Ranking side-chain swaps in a minibinder

The target is a PspA-associated domain-containing protein from Methanomicrobia.

Target sequence: MIIRIMGEGQYRISSALLDDLNVIDNNIVERVAKEDEAGLKEELSRLIATIKAKGEPLDPKEIVESEVIVPPGDLTLAEAARVFRGSGLIED

Starting binder: SVTIYINGEPYVFVTDDPELVEFANKIQDLHDKLKAEGKSDEEIMRILGDAIFELYFLVKRANQ

A model of the two together, with the target as the first chain:
Amino acid sequence: MIIRIMGEGQYRISSALLDDLNVIDNNIVERVAKEDEAGLKEELSRLIATIKAKGEPLDPKEIVESEVIVPPGDLTLAEAARVFRGSGLIED
Amino acid sequence: SVTIYINGEPYVFVTDDPELVEFANKIQDLHDKLKAEGKSDEEIMRILGDAIFELYFLVKRANQ
């Protein structure tokens, strides 16, 4: 799986890492549903940090198909409506 | 501002930020390469869609 992080390029994600990311993504969905902007920023920053720490970075000069796009960690609730389509960042 | 053409459709980005203009140009260059390779419109949008969305998001933030 390839994840694109806005402003930070693309990462290859193993199946084991994806399971960890799904837990954080569920927390993000909950924070958005509760209109908890501080919690959203915290969980989103945690998601980004985990991808950067454990993911395999791809060449930043290349653009390839990605299955998921991750917004920046300072995302506001207003912006979240345009990024999240009701089911979080990772799959359904 | 910069305009790119993806599958015959114009996408206009109102920005003077040289990094965002460069990103728009990279998207255009890859589109042109994929068209020359005979990729379908649908496959091109699967490849470029997230990058185009990222560019729109970043331009919108830059204009706030």
């Amino acid at each position: 799986m390839i994840i694109r992080i806005m402003g930070e390029g693309q990462y290859r994600i193993s199946s084991a890492l994806l399971d960890d990311l799904n837990v954080i993504d569920n927390n993000i969905v909950e924070r958005v549903a509760k209109e908890d902007e501080a919690g959203l920023k915290e969980e989103l920053s945690r998601l980004i940090a985990t991808i950067k720490a454990k993911g395999e970075p791809l060449d930043p000069k290349e653009i390839v198909e990605s299955e998921v796009i991750v917004p920046p960690g300072d995302l506001t609730l207003a912006e979240a409506a345009r990024v999240f389509r009701g089911s979080g960042l990772i799959e359904d | 501002s910069v305009t790119i053409y993806i599958n015959g459709e114009p996408y206009v980005f109102v920005t003077d930020d040289p990094e965002l203009v460069e990103f728009a140009n990279k998207i255009q260059d890859l589109h042109d390469k994929l068209k020359a390779e005979g990729k379908s419109d649908e496959e091109i949008m699967r490849i470029l869609g997230d990058a185009i969305f990222e560019l729109y998001f970043l331009v919108k933030r830059a204009n706030q």

All structures and binding outcomes here are computed predictions, with no experimental measurement behind them.

Problem 1. The starting binder is the current lead. If its D50E variant were made, would it lose grip on the target?

Solution. Yes, its predicted grip loosens greatly. Asp50, on binder helix 2, hydrogen-bonds to target Ser66 and rests against Ile69. Glutamate keeps the charge but yields no reliable pose, suggesting that length matters here.

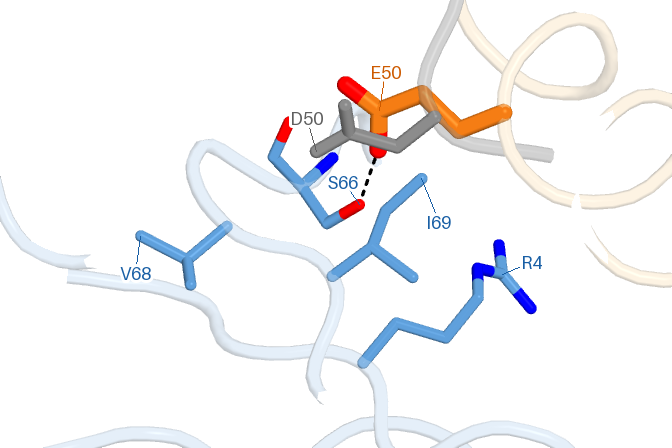
D50E near target Ser66 and Ile69, with the old side chain gray, the new one orange and target residues blue. Dashes in these pictures mark polar contacts in a single prediction; only those that persist from model to model count as bonds in the text.

Problem 2. Should I prioritize F57D when choosing which binders to make?

Solution. No, predicted binding falls sharply. Binder Phe57, on helix 2, lies against target Met6, Pro72, Leu75, Glu79 and Val83. The variant cannot be placed confidently; a small acid probably suits neither this greasy patch nor its glutamate.

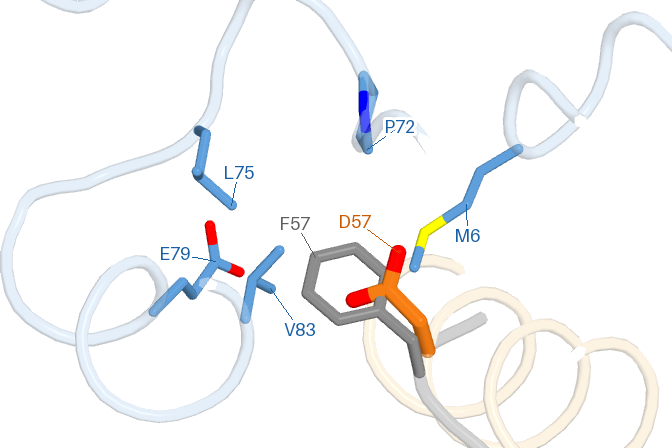
F57D overlaid on the earlier pose, near target Met6, Leu75 and Val83.

Problem 3. Say we engineer in I47M/D50K/F53L/R61H. Gain, loss, or no real change?

Solution. A predicted loss, with an altered pose. On binder helix 2, Lys50 trades target Ser66 and Ile69 for a salt bridge to Glu79, while His61 loses arginine's bridges to target Asp74 and Glu79. Leu53 still meets target Met6 and Ile69, and Met47 makes no lasting contact. No single swap can be blamed.

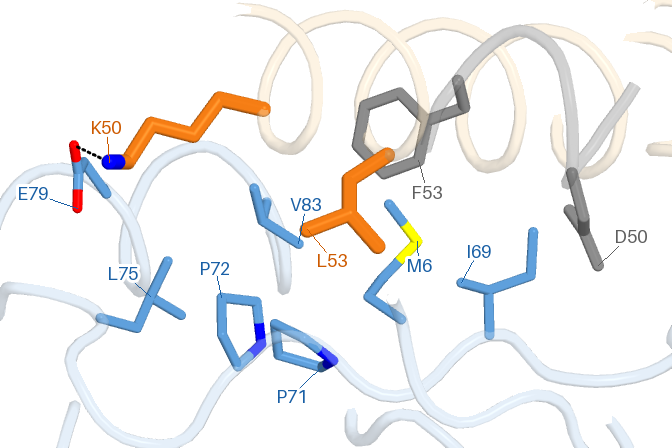
F53L and D50K near target Met6, Ile69 and Glu79.

Problem 4. Does K60E improve binding to the target?

Solution. Yes, predicted binding improves, and this becomes the current lead. Lys60, on binder helix 2, holds a positive charge near target Arg82. Glutamate forms a salt bridge instead, apparently turning repulsion into attraction.

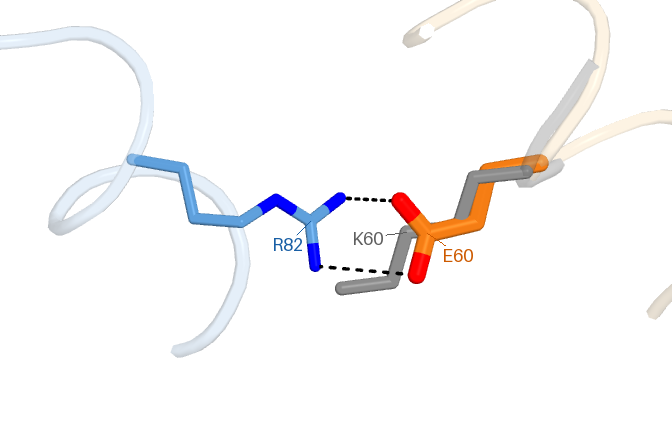
K60E beside target Arg82.

Problem 5. Would an F53W variant lose grip on the target?

Solution. Yes, its modelled grip is far weaker. Binder Trp53 touches target Met6, Ile69 and Val83 just as phenylalanine does, so the contacts do not explain the drop. The larger ring may fit less comfortably.

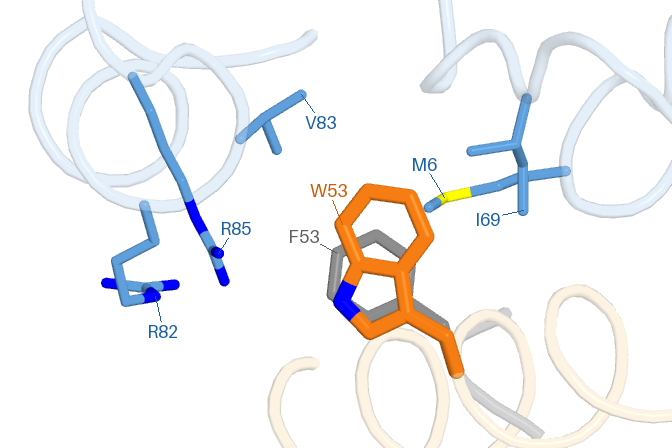
F53W near target Met6, Ile69 and Val83.

Problem 6. Should I prioritize R46E/F53D/E60M/R61K?

Solution. No, expected binding falls steeply, leaving no dependable pose. In the current lead, Arg46 meets target Glu65, Phe53 covers hydrophobic surface, and Glu60 and Arg61 form salt bridges. Charge repulsion, a buried acid and disrupted bridges could all contribute.

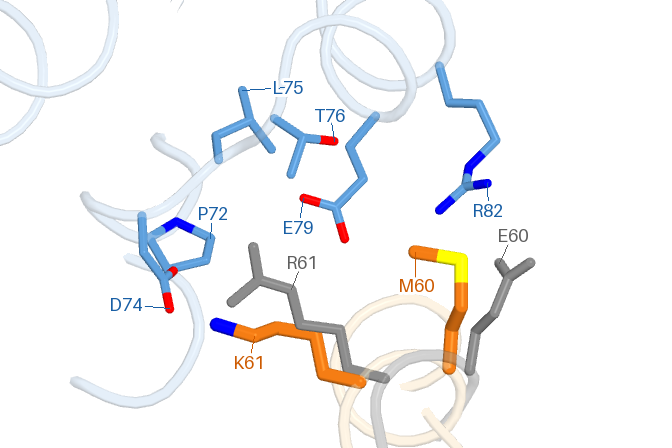
R61K and E60M overlaid on the earlier pose, near target Asp74, Glu79 and Arg82.

Problem 7. Say we introduce L58G. Gain, loss, or no real change?

Solution. A large predicted loss, and the pose shifts. Binder Leu58 only grazes target Gly7, and Gly58 only grazes target Arg82, so contacts explain little. Flexible glycine may destabilize helix 2.

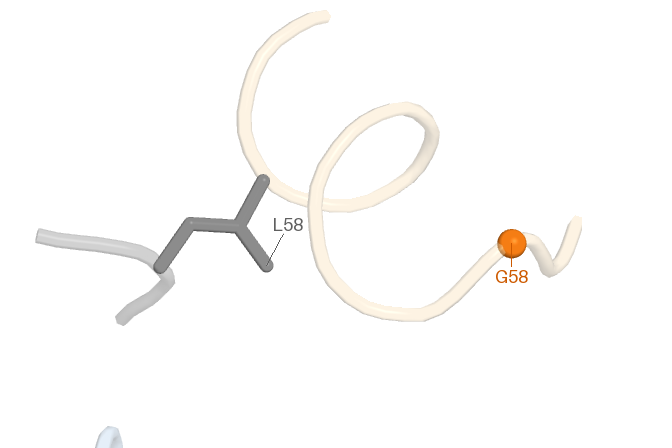
L58G, with the old binder overlaid on the new pose.

Problem 8. Does L30H improve binding?

Solution. Yes, computed binding rises, and the swap joins the current lead. Leu30, on binder helix 1, leans on target Ile63. Histidine keeps that contact, adds target Glu62 and hydrogen-bonds to the backbone of Lys61 and Ile63. Binder Lys26 and Ile47 also engage this loop, while Phe53 leaves target Val83. A polar side chain may better suit the loop's exposed backbone.

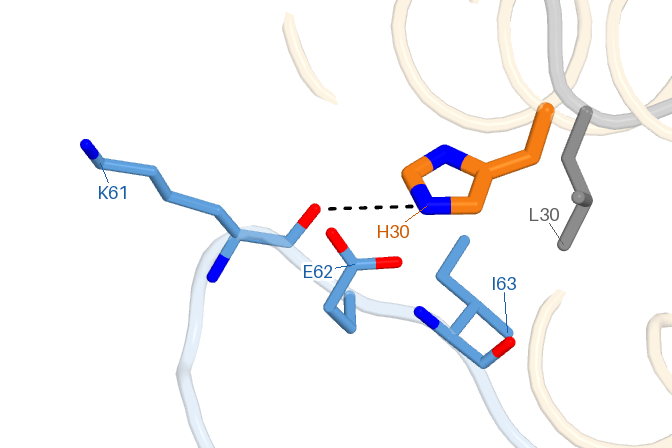
L30H beside target Lys61, Glu62 and Ile63.

Problem 9. If the H30S variant were made, would it lose grip?

Solution. No, its predicted grip stays about the same, and the current lead keeps His30. Serine gives up the hydrogen bonds and merely brushes target Ile63, and binder Arg46 leaves target Glu65. Histidine's hydrogen bonds therefore seem dispensable.

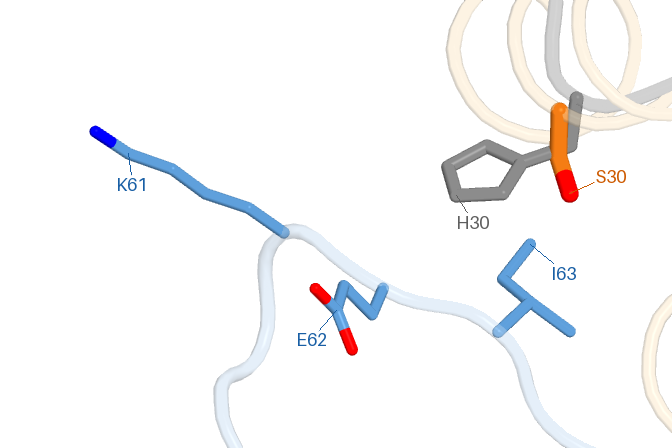
H30S beside target Lys61, Glu62 and Ile63.

Problem 10. Should I prioritize D29A/H30L/K33Q/F57Y?

Solution. No, predicted binding is far worse and the pose is uncertain. Binder Asp29 and Lys33 have little or no target contact to lose. Leu30 removes a polar group beside the target loop, and Tyr57 would bring a hydroxyl to the patch around target Met6. Either could hurt, but this round cannot separate the swaps.

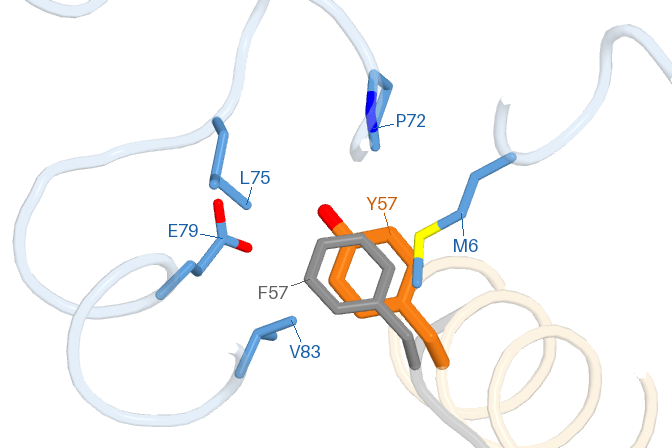
F57Y near target Met6, Pro72 and Leu75.

Problem 11. Say we engineer in E60D. Gain, loss, or no real change?

Solution. No real change is predicted, so the binder keeps Glu60. Both acids form a salt bridge with target Arg82, suggesting that charge matters more than reach here.

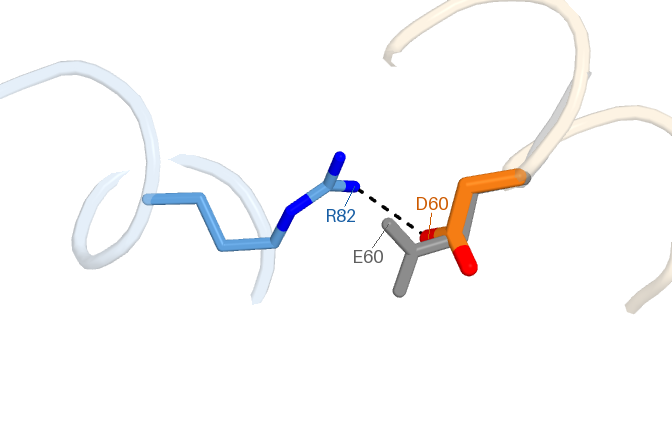
E60D beside target Arg82.

Problem 12. Does K26I/H30S/I47V/Y56E improve binding?

Solution. Yes, modelled binding improves, and all four swaps enter the current lead. Binder positions 26 and 30 give up their hydrogen bonds to the target backbone. Instead, Ile26, Ser30, Val47 and the unchanged Ile27 gather around target Ile63, with Ile26 also reaching target Lys61. Glu56 just brushes target Arg82, and binder Arg61 loses its hydrogen bond to the backbone of target Asp74. Better hydrophobic enclosure may explain the gain, but the credit belongs to the set.

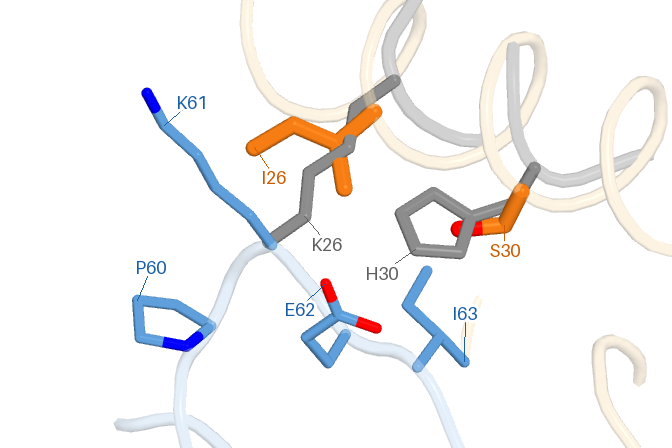
K26I and H30S near target Pro60, Lys61 and Ile63.

Problem 13. Would an I27L/V47I/A51D/R61K variant lose grip?

Solution. Yes, its expected grip loosens drastically, with no trustworthy pose. In the current lead, Ile27, Val47 and Ala51 all touch target Ile63, so Asp51 would put a charge against a hydrocarbon side chain. Lys61 may also bridge target Asp74 and Glu79 less well than arginine. Neither effect is isolated.

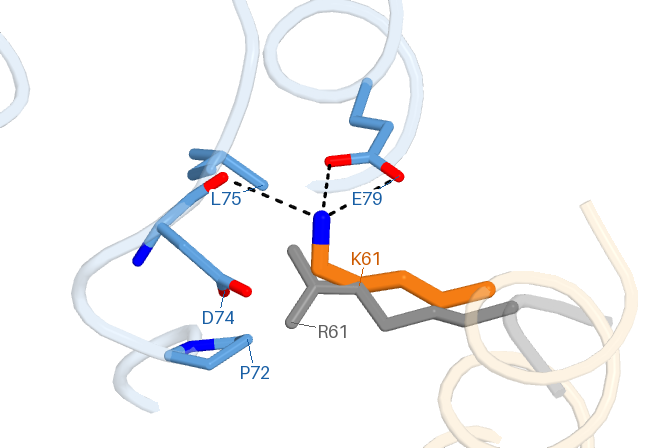
R61K near target Asp74 and Glu79.

Problem 14. Should I prioritize F57R?

Solution. No, predicted binding drops heavily. Of phenylalanine's target partners, arginine keeps only Met6. Binder Phe53 loses that same methionine and Glu60 loses its bridge to target Arg82, although binder Glu54, Leu58 and Arg61 gain some packing. Together with F57D, this suggests the patch dislikes either charge.

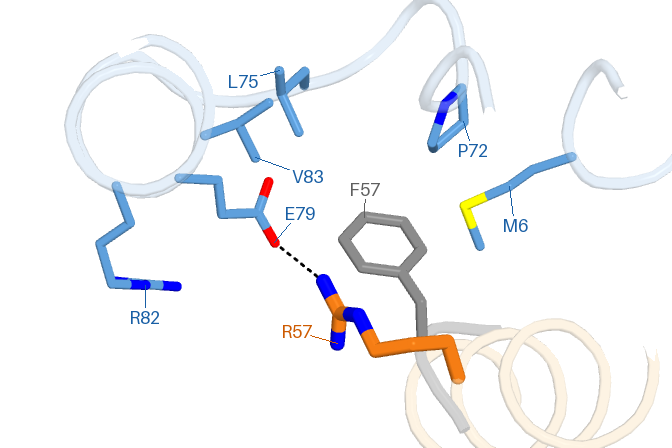
F57R near target Met6, Glu79 and Arg82.

Problem 15. Say we introduce I26F/L48Y/F53K/E54D. Gain, loss, or no real change?

Solution. A large computed loss. Binder Phe26 and Tyr48 still touch target Ile63, though Ser30 no longer does. Asp54 preserves glutamate's salt bridge to target Arg4 and hydrogen bond to the Gly7 backbone. Lys53 only skims target Met6 and Ile69, making lost hydrophobic packing a plausible but unproven cause.

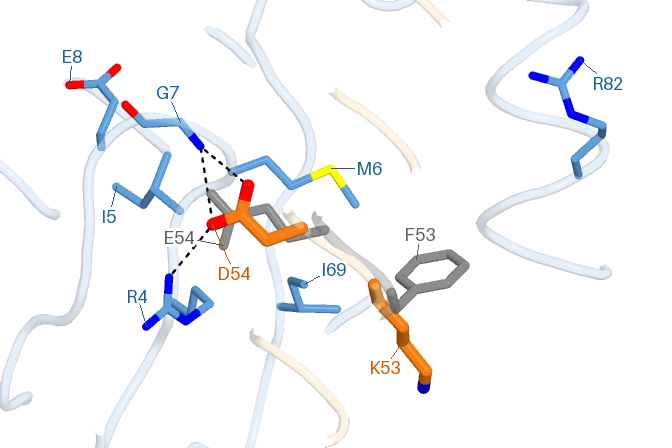
E54D and F53K near target Arg4, Met6, Gly7 and Ile69.

Problem 16. Does Y5T/K35R/V47I/L58E improve binding?

Solution. No, predicted binding is worse. Binder positions 5, on strand 1, and 35, on helix 1, make no lasting target contact before or after. Ile47 keeps target Val64 but loses Ile63, and position 58 remains marginal to the interface. The lost packing or an effect on the binder's fold could be responsible.

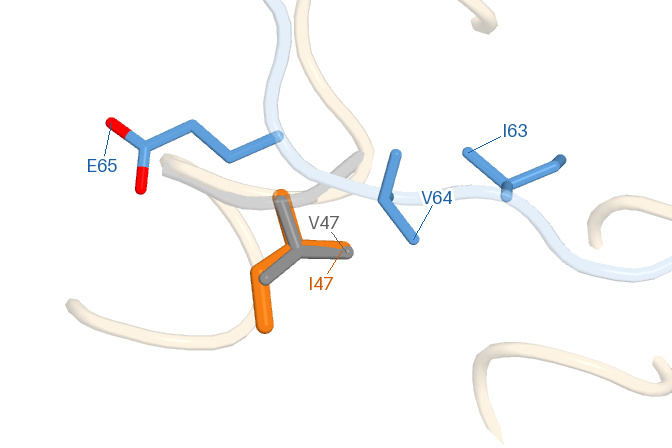
V47I near target Ile63, Val64 and Glu65.

The best design overall comes from round 12. It carries K26I/L30S/I47V/Y56E/K60E and is predicted to bind far better than the start.

Final binder: SVTIYINGEPYVFVTDDPELVEFANIIQDSHDKLKAEGKSDEEIMRVLGDAIFELEFLVERANQ

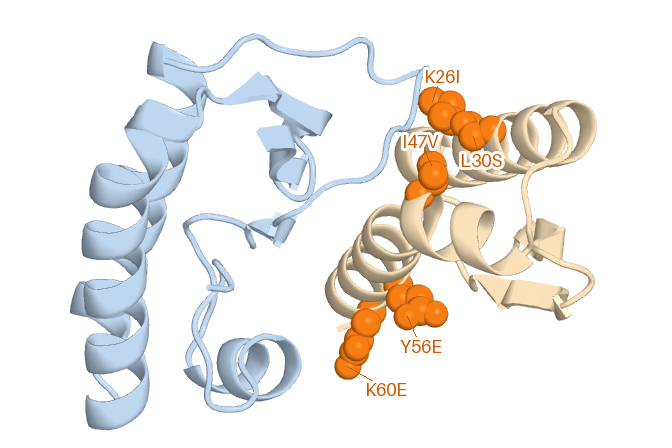
The final complex, with the target pale blue, the binder pale orange and side chains that differ from the start as orange spheres.

The predictions favor a binder that covers two hydrophobic sites on this target. At the patch around target Met6, they favor phenylalanine at binder positions 53 and 57. Around target Ile63, they favor aliphatic side chains (binder Ile26, Ile27, Val47, Leu48 and Ala51), with a polar residue such as serine or histidine at position 30.

Around these sites, the favored designs pair binder Asp50 with target Ser66, Glu54 with target Arg4 and Gly7, an acid at 60 with target Arg82, and Arg61 with target Asp74 and Glu79. The predictions argue against a longer acid at binder position 50, tryptophan at 53, either charge at 57, glycine at 58 and lysine at 60. Charge at 51 or 53 and replacements for Arg61 also look unfavorable, though these appear only alongside other swaps.